# Design review: a minibinder against a bacterial DNA polymerase

The target is a bacterial DNA polymerase, or possibly one domain of it.

Target sequence: MTKPIVWVHGDCLSPYNPGLQKYPDAPAIWVWDEALIDEWQLSLKRVTFIYECLLELPVVIRRGDVAQEILAFAREHDGNLVVTANSPSPRFDDICNQIEGFIAVETLEVEPFFDYDGYIDLKRFSRYWKVAQNYVFE

Starting binder sequence: MTRKEAEILAEAIMAAPPEQNERVLEIFEEAFGDDPRIISFIKKLLTLNDEDEVMRAVDEYLAQ

The two are predicted to dock like this:
Amino acid sequence: MTKPIVWVHGDCLSPYNPGLQKYPDAPAIWVWDEALIDEWQLSLKRVTFIYECLLELPVVIRRGDVAQEILAFAREHDGNLVVTANSPSPRFDDICNQIEGFIAVETLEVEPFFDYDGYIDLKRFSRYWKVAQNYVFE
Amino acid sequence: MTRKEAEILAEAIMAAPPEQNERVLEIFEEAFGDDPRIISFIKKLLTLNDEDEVMRAVDEYLAQ
């Protein structure tokens, strides 16, 4: 019997995350990556942006070593599958490899730019536009 | 933390409706749980309703 949990990461901070859509009743987790926090000294501005995204998402918030926190979360929920959006990051690959030593990982493709009948998702776009004090590209 | 950063954070926190205060704290306590100054600042912001009070809280945080 498949008992998925969903891992939401920084490359897909959207309610349209394919893991959240495919398994809407599954427990979902976000992990503040302690190594990235310590190494890169995340600016408060970037943390605030991530917070704004997380406020809209049905995820449990953890902090630590990402693979270990995901594995602990899966054990808490008797999960046997970790579902996550694909990412081109080598760090994502490394984390998935660590998890796959213990639990299967299903990687889902992120839909490209167009949603909502072909229109740009202005809410998603504006979250990444740090000089967007104007409306859109007009 | 610079003043610009504190104002951005305060604005973002004040934009959330009050029924989300527990969620706001959950997110930030995981991110900053070992920094009592910033957590106290966030908790204070969640009690405020008025822009002038918010700016005074920002001033007080930055003066520490």
């Amino acid at each position: 019997m498949t008992k998925p949990i969903v891992w939401v990461h920084g490359d897909c901070l959207s309610p349209y995350n394919p893991g959240l859509q495919k398994y809407p009743d599954a427990p979902a987790i976000w992990v503040w990556d302690e190594a990235l926090i310590d190494e890169w000294q995340l600016s408060l501005k970037r943390v605030t942006f991530i917070y704004e995204c997380l406020l809209e998402l049905p995820v449990v918030i953890r902090r630590g070593d990402v693979a270990q926190e995901i594995l602990a979360f899966a054990r808490e929920h008797d999960g046997n599958l970790v579902v996550t959006a694909n990412s081109p990051s080598p760090r994502f690959d490394d984390i998935c490899n660590q998890i796959e030593g213990f639990i299967a990982v299903e990687t889902l493709e992120v839909e490209p730019f167009f949603d909502y009948d072909g229109y740009i998702d202005l809410k998603r776009f504006s979250r990444y536009w740090k000089v967007a004090q104007n409306y859109v590209f007009e | 933390m610079t003043r610009k950063e504190a104002e951005i954070l305060a604005e973002a926190i004040m934009a959330a409706p009050p029924e989300q205060n527990e969620r706001v704290l959950e997110i930030f306590e995981e991110a900053f749980g070992d920094d009592p100054r910033i957590i106290s600042f966030i908790k204070k912001l969640l009690t405020l309703n008025d822009e002038d009070e918010v700016m005074r809280a920002v001033d007080e945080y930055l003066a520490q």

All complexes of target and binder described here are computed models, and the binding outcomes drawn from them are predictions, not measurements.

## The nonpolar surface from target L44 to L55

The I27Q mutant is predicted to bind far worse than the starting design, which serves as the reference until a mutant outranks it. Binder I27, in helix 2, lies against target Y51, L54, L55 and I61, and its backbone hydrogen-bonds to target W32. With glutamine here, the binder has no reliable placement on the target. A polar amide probably cannot reproduce the fit of isoleucine among these largely nonpolar side chains.

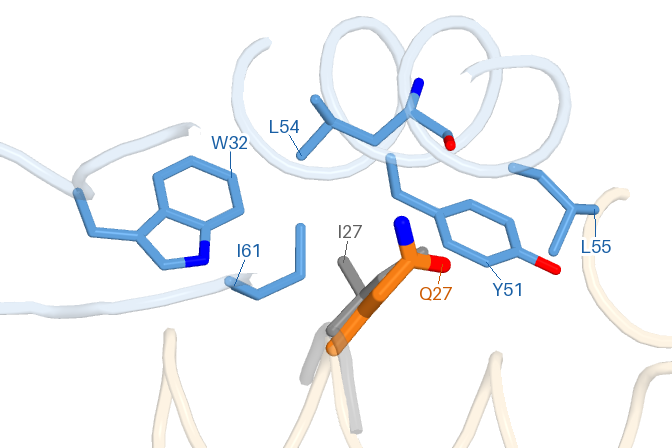
I27Q is laid onto the reference pose beside target W32, Y51, L54, L55 and I61, with the old side chain gray, the new one orange and target residues blue. Dashes in these pictures mark polar contacts in a single prediction; the description keeps to bonds found in a majority of the models.

Q20L, earlier in helix 2, ranks about level with the reference and is not kept. Both glutamine and leucine rest against target L55. Pairing one leucine with another might seem attractive, but the change reaches no new partner, and extra hydrophobicity at this spot appears to offer little.

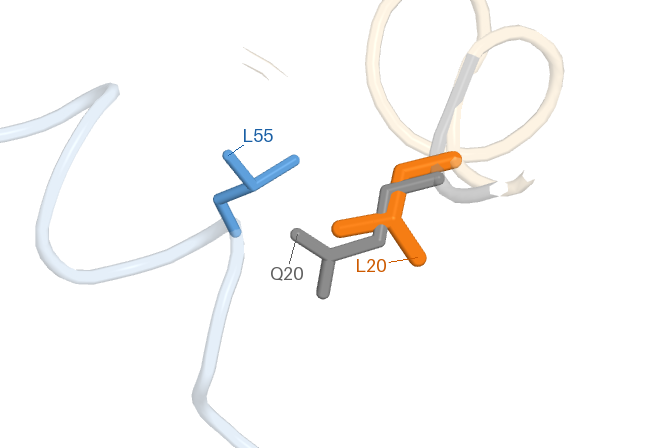
Q20L is shown next to target L55.

In helix 1, E5L is computed to be strongly unfavorable. The binder's glutamate contacts target L44, whereas the leucine mutant yields no trustworthy complex. That contact does not explain the loss, since leucine should suit a nonpolar neighbor. The negative charge may matter near target K45, although the reference shows no salt bridge between them.

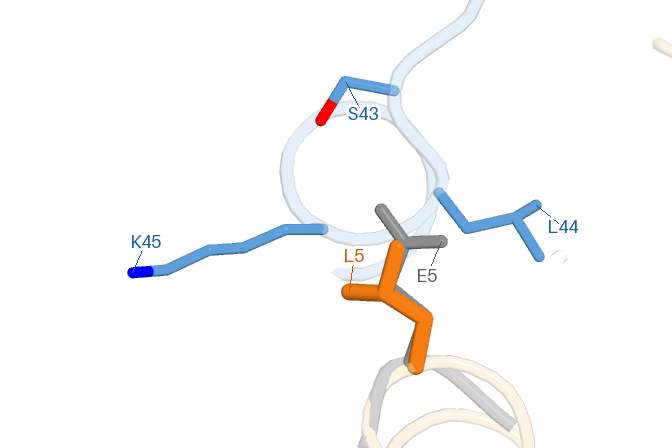
E5L appears with target S43, L44 and K45.

F28K underperforms the reference by a wide margin in silico. The ring of binder F28, in helix 2, sits against target V47 and Y51, and once it becomes lysine the binding mode is uncertain. The likely cost is that of bringing a charged amine into a nonpolar patch, with little to compensate for the water it sheds.

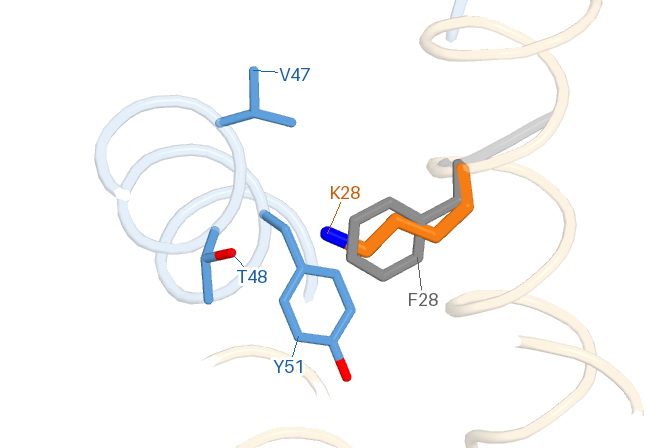
F28K is overlaid on the reference pose with target V47, T48 and Y51.

The double mutant E5M/A31K ranks far lower than the reference. Before the changes, binder E5 touches target L44, while binder A31, in helix 2, lies against target W32 and hydrogen-bonds through its backbone to target R63. Afterward, no dependable arrangement emerges. Lysine may be too large for the alanine's space, but methionine also removes the glutamate lost in E5L, so either change or both could be responsible.

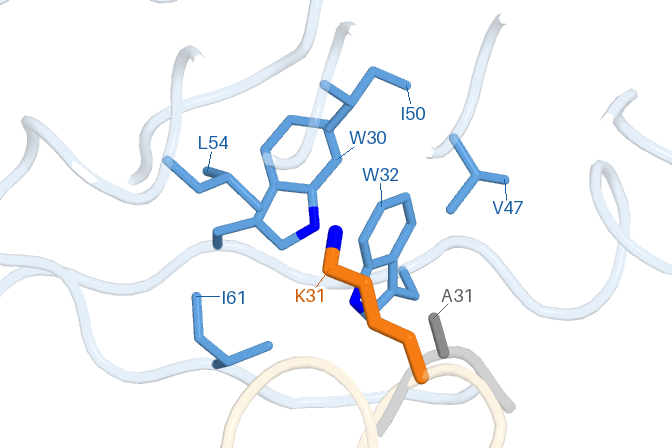
A31K is superimposed on the reference pose among target W30, W32, V47, I50, L54 and I61.

With F28Y, the binder is predicted to bind much worse. Tyrosine adds only a hydroxyl to the ring that meets target V47 and Y51, yet the complex can no longer be modeled with confidence. Taken with F28K, this suggests that the site has little tolerance for added polarity or length.

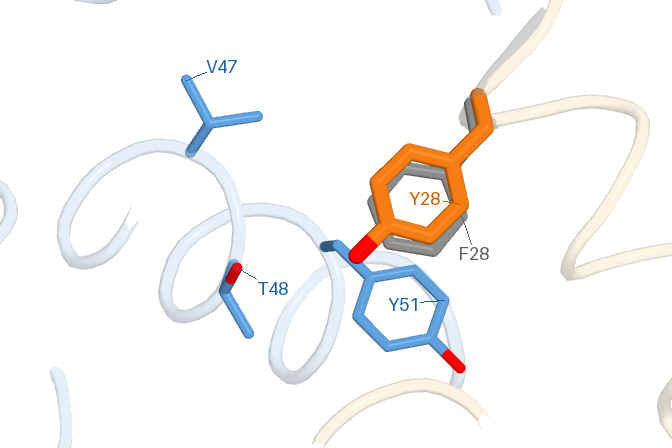
F28Y is drawn with target V47, T48 and Y51.

F32D, at the end of helix 2, is computed to be highly unfavorable. Binder F32 covers target L44 and V47, and the aspartate mutant finds no well-defined position on the target. A short, charged side chain presumably gives up that hydrophobic cover and leaves a carboxylate facing groups that cannot hydrogen-bond to it.

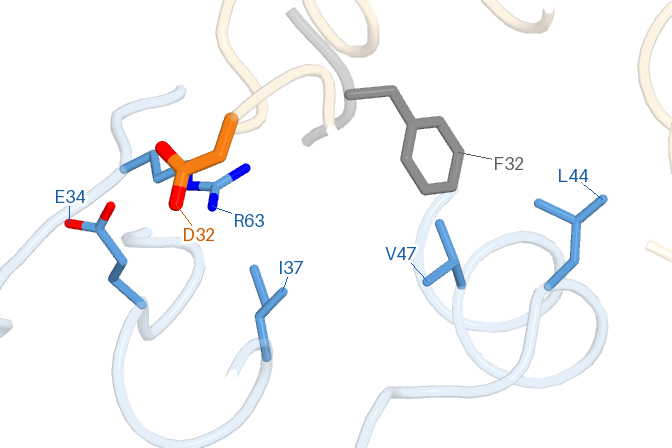
F32D is placed on the reference pose near target E34, I37, L44, V47 and R63.

The helix 1 change I13F ranks much lower, so the starting design remains the reference. Binder I13 only grazes target Y51, and the phenylalanine mutant has no convincing docked structure. So faint a contact does not account for the result. One possibility is that the larger ring crowds the interface or disturbs the packing between the binder's own helices.

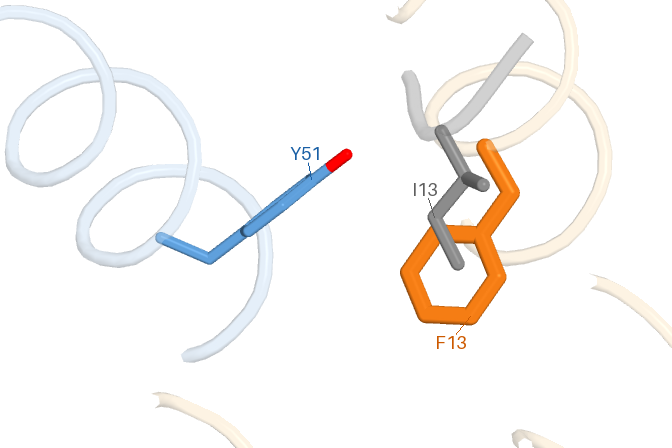
I13F is shown beside target Y51.

## Helix 2 and the target strand around I61

E30A outperforms the reference in silico and takes its place. Binder E30, in helix 2, lies along target I61 and R62 and hydrogen-bonds to the backbone of target R63. Alanine keeps only the I61 contact, and binder L9 also loses touch with target T48. The gain is therefore not explained by added contacts. Perhaps confining a flexible, charged glutamate here costs more than its interactions return, or alanine helps by stabilizing the helix.

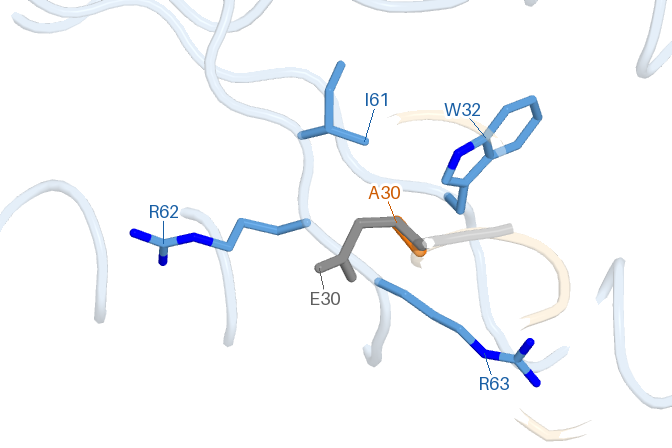
E30A appears alongside target W32, I61, R62 and R63.

Made on the E30A reference, Q20M/I27L is predicted to bind far worse. Binder Q20 only brushes target L55 in this reference, whereas binder I27 nestles among target W32, Y51, L54, L55 and I61. The mutant cannot be placed reliably. Because Q20L is neutral, suspicion falls on I27L, whose different branching may fit poorly, but the two changes are not tested separately.

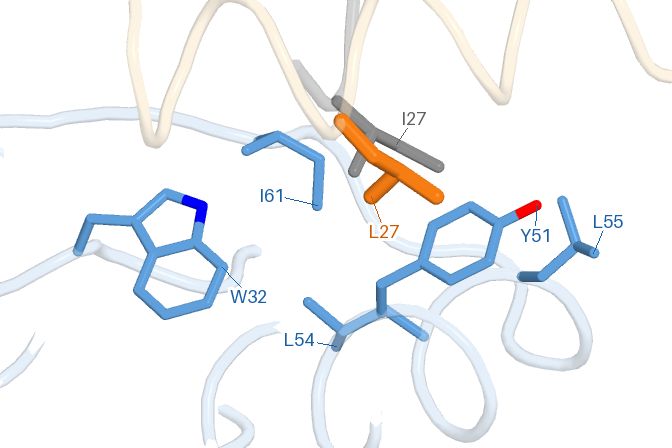
I27L is drawn among target W32, Y51, L54, L55 and I61.

The charge reversal R23E, in helix 2, underperforms severely in silico. Binder R23 hydrogen-bonds to the backbone of target L54, L57 and V59, where a helix gives way to a loop, and leans on target L55 and I61. No credible complex is obtained with glutamate. Arginine can donate hydrogen bonds to backbone carbonyls, while the shorter carboxylate cannot and would probably be repelled by them.

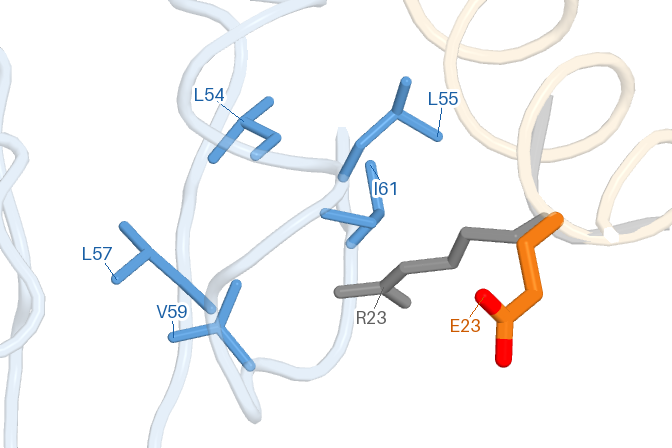
R23E is overlaid on the reference pose with target L54, L55, L57, V59 and I61.

## Target Y51 and its surroundings

A12R, in helix 1, is computed to be roughly neutral and is not carried forward. The alanine touches target Y51 and E52, while arginine contacts target T48 and E52 and forms a salt bridge with the latter. Elsewhere, binder D34 gains a salt bridge to target R63, and binder F32 loses contact with target L44. The new charge pairs may simply offset the lost nonpolar packing.

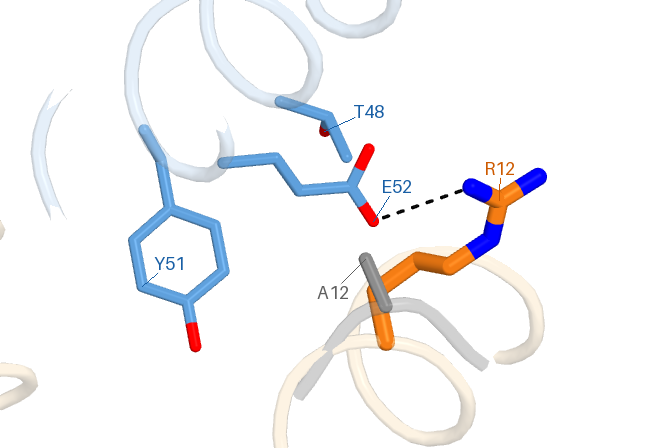
A12R is shown with target T48, Y51 and E52.

F28L is predicted to bind far better, making F28L/E30A the reference. Leucine lies against target Y51, just as phenylalanine does in the E30A design, and the backbone of binder A30 gains a hydrogen bond to target R63. These modest differences hardly explain so large a gain. A smaller side chain that is still nonpolar may let helix 2 settle more comfortably, which would also fit the poor predictions for lysine and tyrosine here.

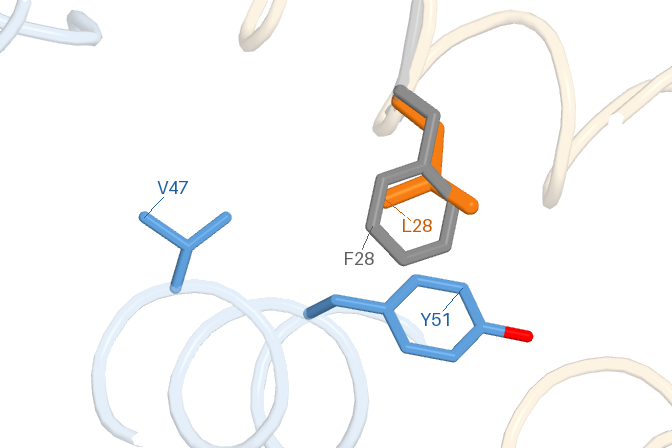
F28L appears next to target V47 and Y51.

The pair I13V/Q20K ranks about the same as this reference, and neither change is kept. Binder V13, like the isoleucine, hardly reaches target Y51. Binder K20 replaces a glancing contact with target L55 by a salt bridge to target E56. Binder L9 also picks up target L44 and binder D34 pairs with target R63, but the backbone hydrogen bond from binder A30 to that arginine disappears. Salt bridges exposed to water often contribute little, which may be the case here.

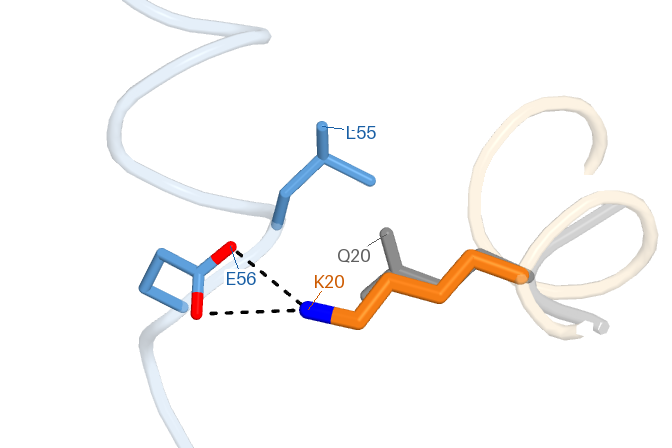
Q20K is drawn beside target L55 and E56.

V24T/A30K, with both changes in helix 2, performs on a par with the reference in silico and is set aside. Binder T24 preserves the valine's contact with target Y51 and adds a hydrogen bond to it. Binder K30 retains the backbone hydrogen bond to target R63, stretches along target I61, R62 and R63, and hydrogen-bonds to the I61 backbone. Binder I13 also closes on target Y51, and binder Q20 meets target L55 and bonds to its backbone. The cost of desolvating and ordering these polar groups may cancel the benefit of the richer network.

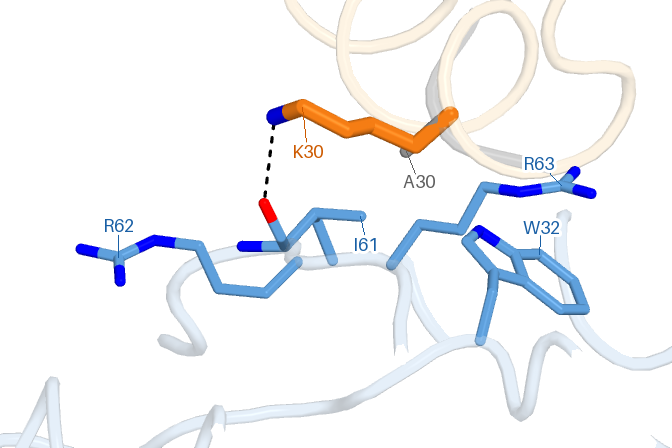
A30K is shown with target W32, I61, R62 and R63.

## Target L44 and K45, and the periphery

K4E/F32L ranks higher than the reference, and both changes are carried forward. In helix 1, binder K4 has only a marginal contact with target E138, whereas E4 lies against target K45 and forms a salt bridge with it. Binder L32 keeps the phenylalanine's contacts with target L44 and V47. Binder E5 now reaches target K45 too, and binder D34 forms a salt bridge with target R63. In exchange, binder R23 loses its hydrogen bond to the target L54 backbone, and binder I27 no longer packs against target W32. Better charge matching and a more compact hydrophobic side chain are both plausible causes, and this mutant cannot separate them.

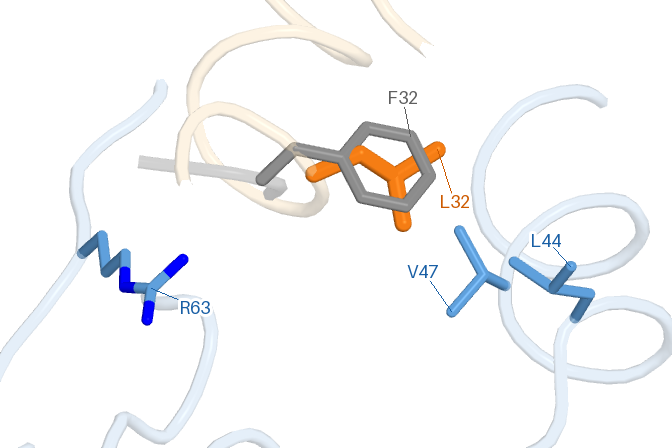
F32L appears with target L44, V47 and R63.

On the updated reference, I13V alone is predicted to bind about equally well and is not adopted. Either side chain merely skims target Y51. Set against I13F, this suggests that binder position 13 can spare a little volume more easily than it can accept a ring.

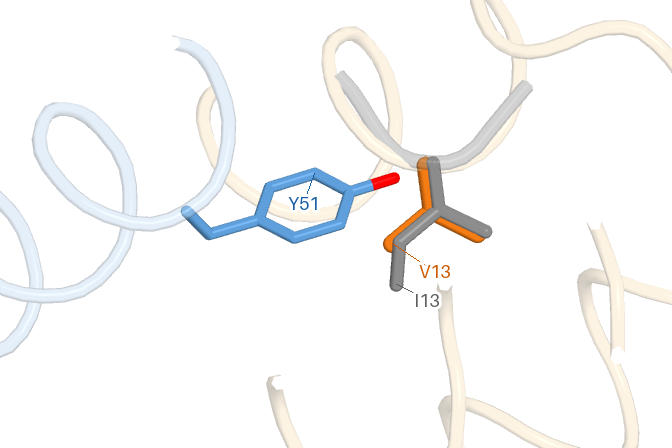
I13V is drawn near target Y51.

D50T, in a binder loop, is computed to be neither favorable nor unfavorable, and the reference stands. Neither aspartate nor threonine makes a lasting contact with the target, which probably explains why removing the charge matters so little.

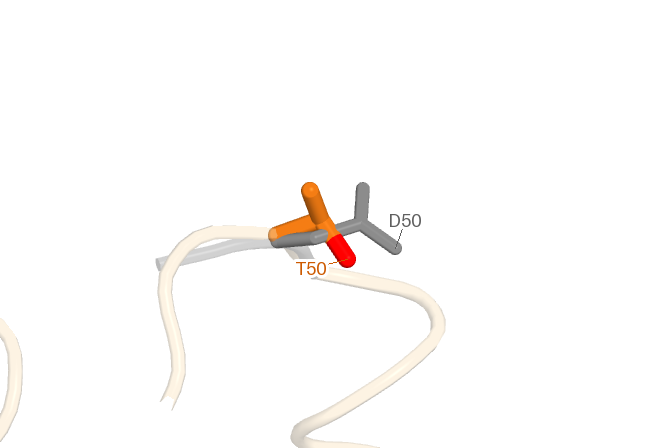
D50T is shown with no target residue close enough to be drawn.

## The interface as a whole

The best design overall is K4E/F28L/E30A/F32L. It is predicted to bind far better than the starting design, and its interface is modeled with confidence.

Final binder sequence: MTREEAEILAEAIMAAPPEQNERVLEILEAALGDDPRIISFIKKLLTLNDEDEVMRAVDEYLAQ

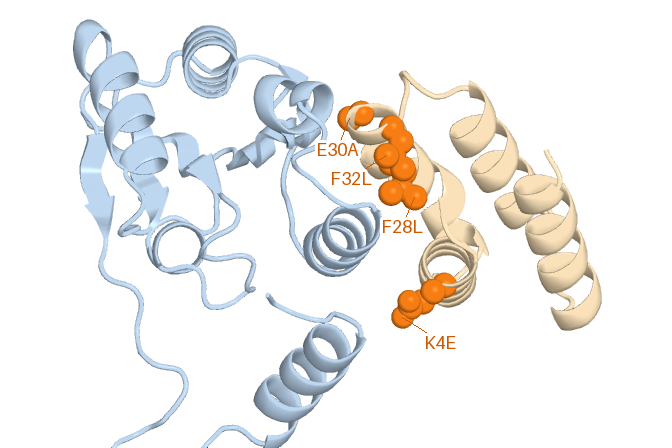
The whole final complex has the target in pale blue and the binder in pale orange, with the side chains changed by K4E/F28L/E30A/F32L as orange spheres.

The predictions favor a binder that lays compact, nonpolar side chains from helix 2 across the target's hydrophobic surface. Binder I27 sits at the center, against target Y51, L54, L55 and I61. Binder V24 and L28 also meet target Y51, binder A31 meets target W32, and binder L32 covers target L44 and V47. Leucine at position 28 is the most favorable single change. Polar or charged replacements at 27, 28 and 32 are all computed to be strongly unfavorable, as is phenylalanine at 13. I27L and A31K deserve caution, though each appears only in a double mutant.

Around this center, the models favor arginine at binder position 23, donating hydrogen bonds to the target backbone at L57 and V59, and alanine over glutamate at 30. In helix 1, they favor keeping glutamate at 5, near target L44 and K45, over a hydrophobic replacement. Glutamate at 4 complements target K45, but its predicted benefit is seen only together with F32L.

Additional contacts are not enough by themselves. Mutants that add salt bridges from binder positions 12 or 20, or hydrogen bonds from 24 and 30, rank no higher. The predictions favor refining the size and shape of the nonpolar side chains while preserving binder E5, R23 and I27.